# Reading a minibinder interface on dihydrofolate reductase

The surface in question, on a dihydrofolate reductase from Actinomycetota, mixes greasy side chains, exposed backbone and acidic residues. A 66-residue minibinder covers it mainly with its first and third helices.

Target: MIRAIAAIDDRLGLATDTGIPWNVPADVAHFRAMTASSNVLMGYATYAEFDRPMPERINYVATRRVEALRTGFMAVDDVVSFLSTGLVGDIWIIGGAAVYASTLPFIQELSLTRVQGDFGCTKFFPPFETSFRLTAEAVPPAADGVPAVRFQTWQRDLGLSKSEEAEDRSSSS

Starting binder: QSKSSKIAFVRKFLRQVRKQYPELSDEDLEEVEAEALRKIENGEEISIVALFKRILRLARRARRRR

Computed backbone of the complex, before any changes:
């Protein structure tokens, strides 16, 4: 199953030019819990933020710069071809913006942390709401000096949902 | 998703594995490759995760033999 996980602000913002502009410890814990037993696919800019690969999984990097990767990272030089082979198994797309955009057609489930506010981001998650439906939401305990967040699960809408059943969650939007 | 595309991907993957796990013998890697290619040629499904888990097990055994 091909999944993506991201934290996004009210404008679908992922990051500024200097990095992620919020500090949400609950999201770090959420990311670790959701991805703990699954392989990951990341872009080169995201890869550059890791000192070492996440243990006990395959750490794929979307890049043609195979020789530039540290040990434990496996290059994927054609992400579309890779995801189309049927060989990927369970995988989490973990960013950044370019990789989310190119992989979105293959993603079946989104795990989105909605960070309340506008953080002046320059990198954005692709528009997704016309292709996915909200299926679950959780609100973690509030923490002092930490932006409010919601953990959401979205499932890909295969065009069957409009006639399959009435909209279970919302009637009008 | 032709057989040739899957074979090319598996070979690229195992080439990177050989560089990263020098403790693995050529025999171990040839055996892993041959099994994967046999499955692809027979139209059987393969999993890169299963290949990688097998590689990690072989690497652990090779380290323990020291």
């Amino acid at each position: 199953m091909i999944r993506a996980i991201a934290a996004i602000d009210d404008r679908l913002g992922l990051a500024t030019d200097t990095g992620i502009p919020w500090n949400v410890p609950a999201d770090v814990a959420h990311f670790r819990a959701m991805t703990a037993s699954s392989n990951v696919l990341m872009g080169y800019a995201t890869y550059a933020e890791f000192d070492r690969p996440m243990p006990e999984r395959i750490n794929y990097v979307a890049t043609r710069r195979v020789e530039a990767l540290r040990t434990g990272f496996m290059a994927v030089d054609d992400v579309v071809s890779f995801l189309s082979t049927g060989l990927v198994g369970d995988i989490w797309i973990i960013g950044g913006a370019a990789v989310y955009a190119s992989t979105l057609p293959f993603i079946q489930e989104l795990s989105l942390t909605r960070v309340q506010g506008d953080f002046g981001c320059t990198k954005f998650f692709p528009p997704f709401e016309t292709s996915f439906r909200l299926t679950a939401e959780a609100v973690p305990p509030a923490a002092d000096g930490v932006p409010a967040v919601r953990f959401q699960t979205w499932q890909r809408d295969l065009g069957l949902s409009k006639s399959e059943e009435a909209e279970d969650r919302s009637s009008s939007s | 998703q032709s057989k040739s595309s899957k074979i090319a991907f598996v070979r690229k993957f195992l080439r990177q594995v050989r560089k990263q796990y020098p403790e693995l013998s050529d025999e171990d890697l040839e055996e892993v490759e041959a099994e994967a290619l046999r499955k692809i040629e027979n139209g059987e499904e393969i999993s890169i995760v299963a290949l990688f888990k097998r590689i990690l097990r072989l690497a652990r055994r090779a380290r323990r033999r020291r």

The binder's F13 rests on target I58, Y60 and M74, and its other contacts run from the T71 loop to L87. Each variant makes one swap in the parent, the best design so far. All structures and binding outcomes here come from computation, not measurement.

## 1. Q20T

Weaker or stronger: the binder with Q20T, in its first helix?

Result: Predicted weaker. Q20 packs against target T71 and hydrogen-bonds to the backbone of G72 and F73. Threonine only grazes this loop, probably too short to bond with it. A new contact between binder F52 and target R57 does not compensate.

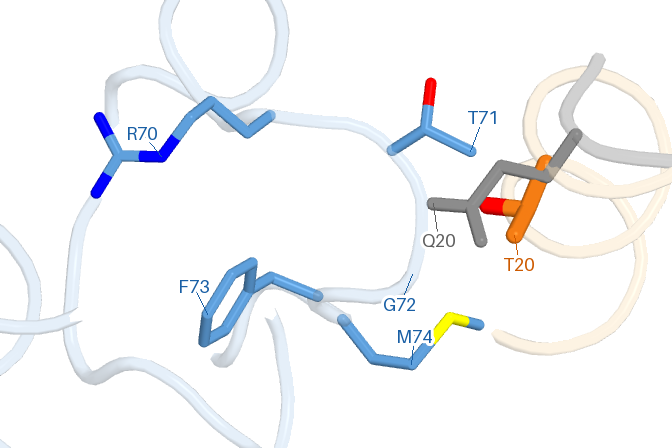
Q20T beside target T71, G72 and F73, with the old side chain gray, the new one orange and target residues blue. Only one of the repeated predictions is pictured each time, with dashes for its possible hydrogen bonds; the discussion ignores those that don't recur across predictions.

## 2. K6I

Does K6I, early in the first helix, favour binding or disfavour it?

Result: Disfavours it, in the model. Lysine and isoleucine both lean on target L87, so the contacts leave the loss unexplained.

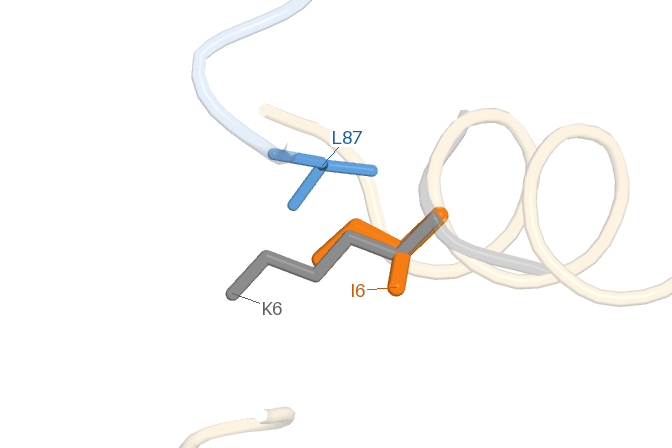
K6I beside target L87.

## 3. V17T

True or false: V17T, in the first helix, changes binding very little.

Result: False; predicted binding deteriorates. Either residue just brushes target M74. The contacts offer no reason, though a hydroxyl may suit this greasy neighbourhood poorly.

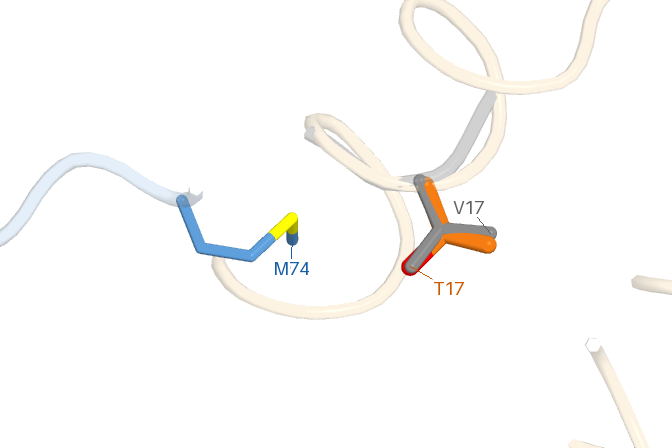
V17T near target M74.

## 4. Q16I

Is the binder weaker or stronger with Q16I, midway along the first helix?

Result: Weaker, the model says. Isoleucine keeps glutamine's packing on target V66, M74 and A75, but cannot hydrogen-bond to the A75 backbone. The binder shifts: its Q20 takes over that bond and abandons target G72, while its F13 leaves target I58.

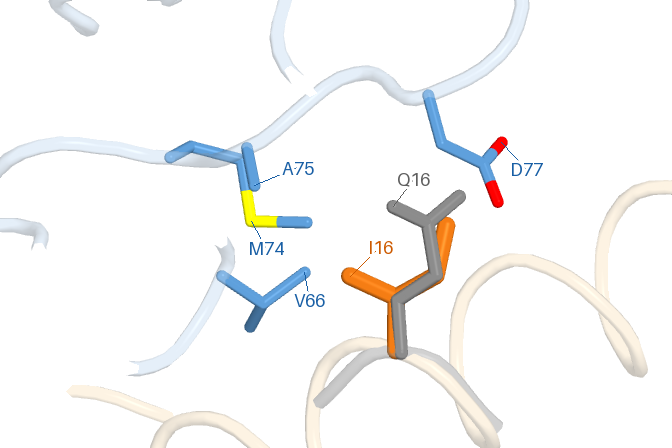
Q16I with target V66, M74 and A75.

## 5. F9H

Does F9H, in the first helix, help binding or hurt it?

Result: It is predicted to help. Phenylalanine only packs against target F82. Histidine keeps that contact, adds S81 and T85, and hydrogen-bonds to S81 and the F82 backbone. A ring with polar nitrogens plausibly suits this partly polar spot. Binder I48 also reaches target F82, although binder Q20 and I46 slip off T71 and L87 respectively. F9H joins the parent.

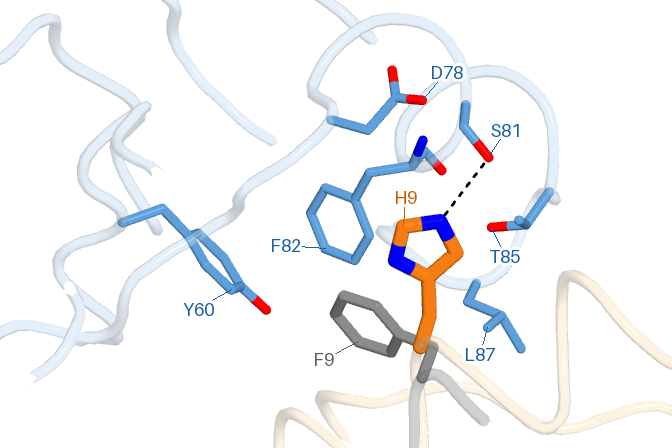
F9H with target S81, F82 and T85.

## 6. F52L

True or false: F52L, in the third helix, makes little difference to binding.

Result: False; computed binding worsens. Both side chains touch target I58. The larger ring may cover it better, but the contacts do not settle that.

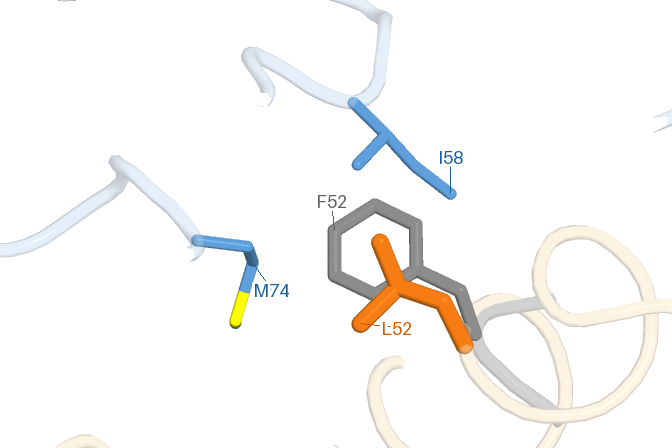
F52L near target I58 and M74.

## 7. Q16L

Weaker or stronger: the binder with Q16L?

Result: Expected to be weaker. Leucine keeps target M74 and finds F82, but loses V66 and A75, including the backbone hydrogen bond. The binder moves, and its H9 parts from target S81. As with isoleucine, the missing amide is a likely cause.

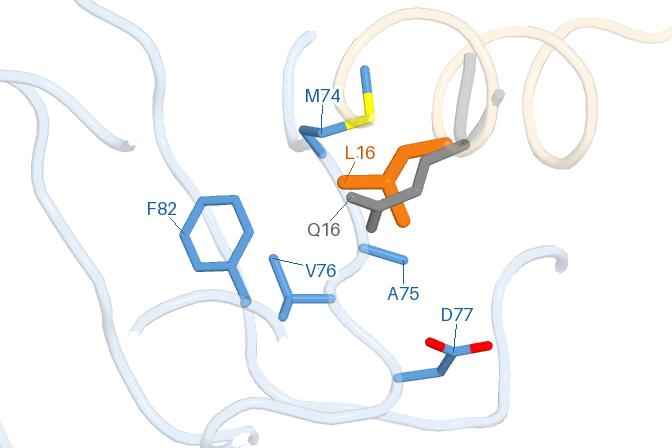
Q16L with target M74, A75 and F82.

## 8. Q16R

Does the longer, charged side chain of Q16R favour binding or disfavour it?

Result: Disfavours it, by prediction. Arginine trades glutamine's contacts with target V66, M74 and A75 for packing on F82, and the pose shifts. It can donate hydrogen bonds yet makes none to A75, suggesting that length and shape matter alongside polarity.

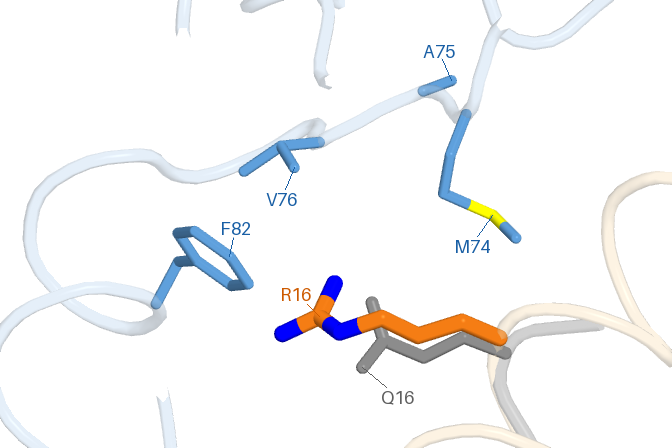
Q16R with target M74, A75 and F82.

## 9. V17I

True or false: V17I leaves binding much as it is.

Result: True, in the model. Isoleucine's extra carbon turns a glancing touch on target M74 into real packing, with no clear benefit. The parent keeps valine.

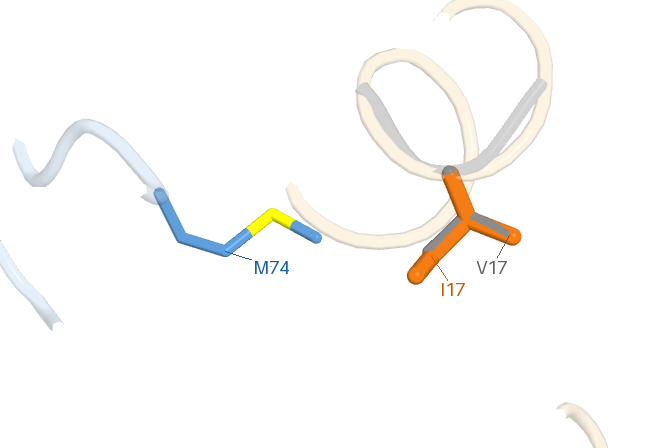
V17I beside target M74.

## 10. Q20L

Does Q20L make a weaker or a stronger binder?

Result: Weaker, as computed. Leucine retains target M74 and adds T71, but its hydrocarbon side chain cannot make glutamine's bonds to the G72 and F73 backbone. Binder H9 also loses its bond to the target's F82 backbone.

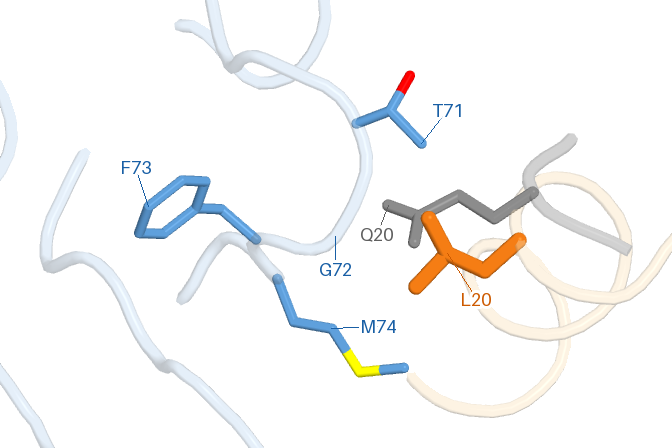
Q20L with target T71, G72, F73 and M74.

## 11. Q20Y

Is an aromatic ring, Q20Y, good or bad for binding?

Result: Bad, the prediction says. Tyrosine spreads over target T71 through M74 and hydrogen-bonds to the F73 backbone, but not to G72. Threonine and leucine also lack the G72 bond, so glutamine's grip on the backbone seems worth more than added packing.

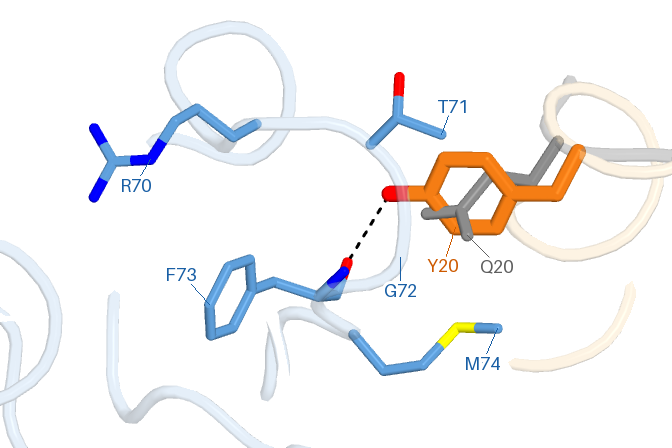
Q20Y against target T71, G72, F73 and M74.

## 12. I48M

True or false: I48M, in the third helix, hardly alters binding.

Result: False; predicted binding improves greatly. I48 packs on target F82 and L87 and shares a backbone-to-backbone hydrogen bond with L87. Methionine keeps only the L87 packing.

Elsewhere, binder H9 leaves target S81 and gains L87, binder K6 leaves T85, and binder Q20 and Y21 settle on T71. Flexible, unbranched methionine may let the interface seat better, though the contacts alone do not explain so large a gain. I48M is carried forward alongside F9H.

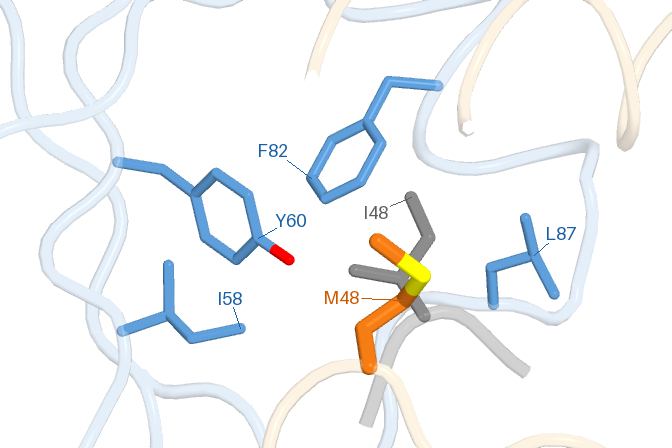
I48M with target I58, Y60, F82 and L87.

## 13. I46V

Weaker or stronger: the binder with I46V, in the loop before its third helix?

Result: Neither, by prediction. The shorter valine nearly loses touch with target L87, and binder K19 drops a salt bridge with target E67. Neither contact appears essential. The parent keeps isoleucine.

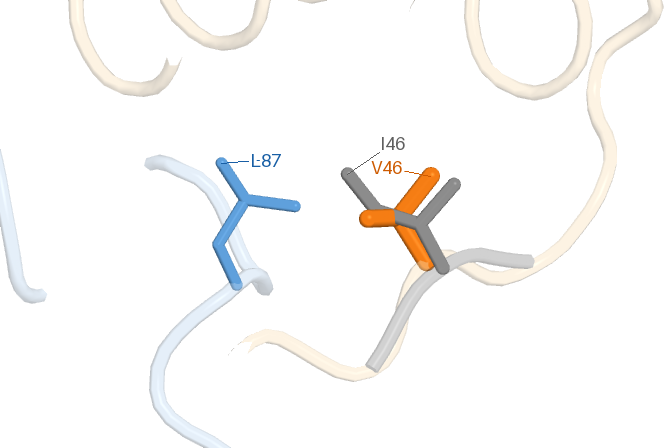
I46V near target L87.

## 14. K12L

Does K12L, in the first helix, favour binding or disfavour it?

Result: Strongly disfavours it, in the model. Lysine forms a salt bridge with target D77, whereas uncharged leucine packs on F82. The binder shifts, its K19 switches from target E67 to D77, and its Q16 loses target V66 and the A75 hydrogen bond. The original charge pair probably holds the helix in register.

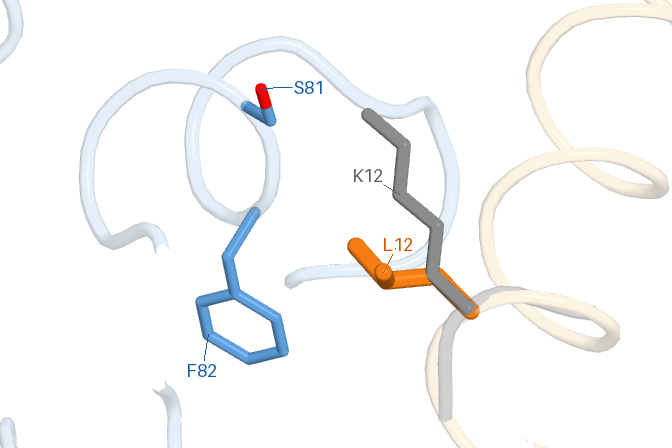
K12L near target S81 and F82.

## 15. Q16R with M48

True or false: on the parent that now carries M48, Q16R changes binding very little.

Result: False; predicted binding falls sharply. Arginine packs on target M74 and F82, losing V66 and the A75 hydrogen bond. The pose moves again, breaking the salt bridge between binder K12 and target D77 and pulling binder H9 off target F82.

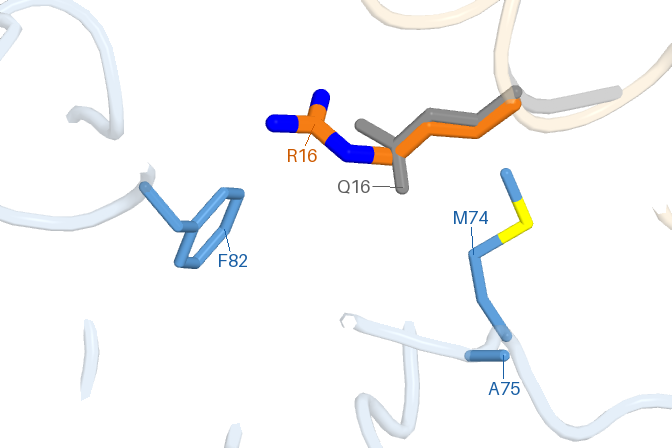
Q16R with target M74, A75 and F82.

## 16. S5R

Is binding weaker or stronger with S5R, near the binder's N-terminus?

Result: Neither, as modelled. Serine skims target T85, and arginine merely skims S84 and T85, with no salt bridge. The parent keeps serine.

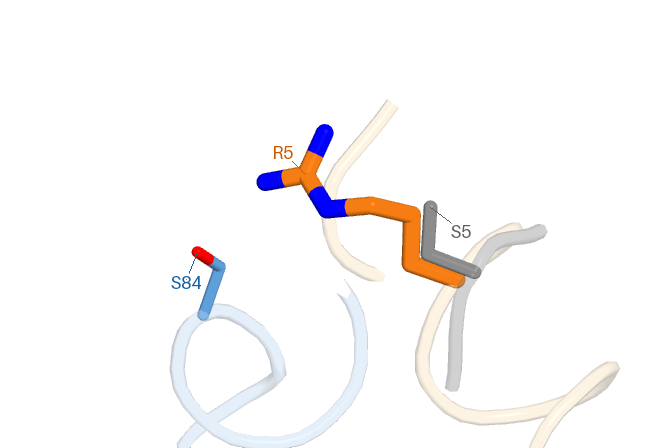
S5R near target S84.

## What this target wants

The best design carries F9H and I48M. It is predicted to bind far better than the starting binder, with a confidently modelled interface.

Final binder: QSKSSKIAHVRKFLRQVRKQYPELSDEDLEEVEAEALRKIENGEEISMVALFKRILRLARRARRRR

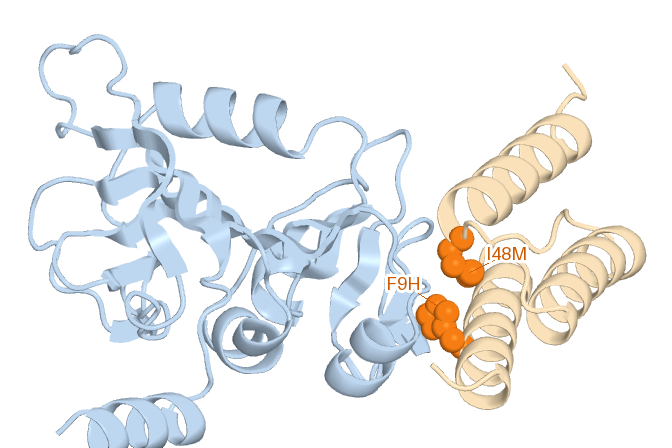
The final complex, with the target pale blue, the binder pale orange and the changed side chains as orange spheres.

The predictions favour a first helix anchored by polar side chains: lysine at 12 for target D77, glutamine at 16 for the A75 backbone, and glutamine at 20 for the G72 and F73 backbone. Every replacement tried at these positions lowers predicted binding, even those that add packing.

Around target F82 and L87, the model prefers histidine to phenylalanine at binder position 9, methionine to isoleucine at 48, and lysine to isoleucine at 6. Against target I58 it prefers phenylalanine to leucine at 52. Binder F13 covers target I58, Y60 and M74 in the final design, but no variant tests it.

Binder positions 5 and 46 tolerate the swaps tried, and 17 accepts valine or isoleucine but not threonine. Above all, the predictions argue against trading the polar anchors for hydrophobic bulk, or putting arginine at 16.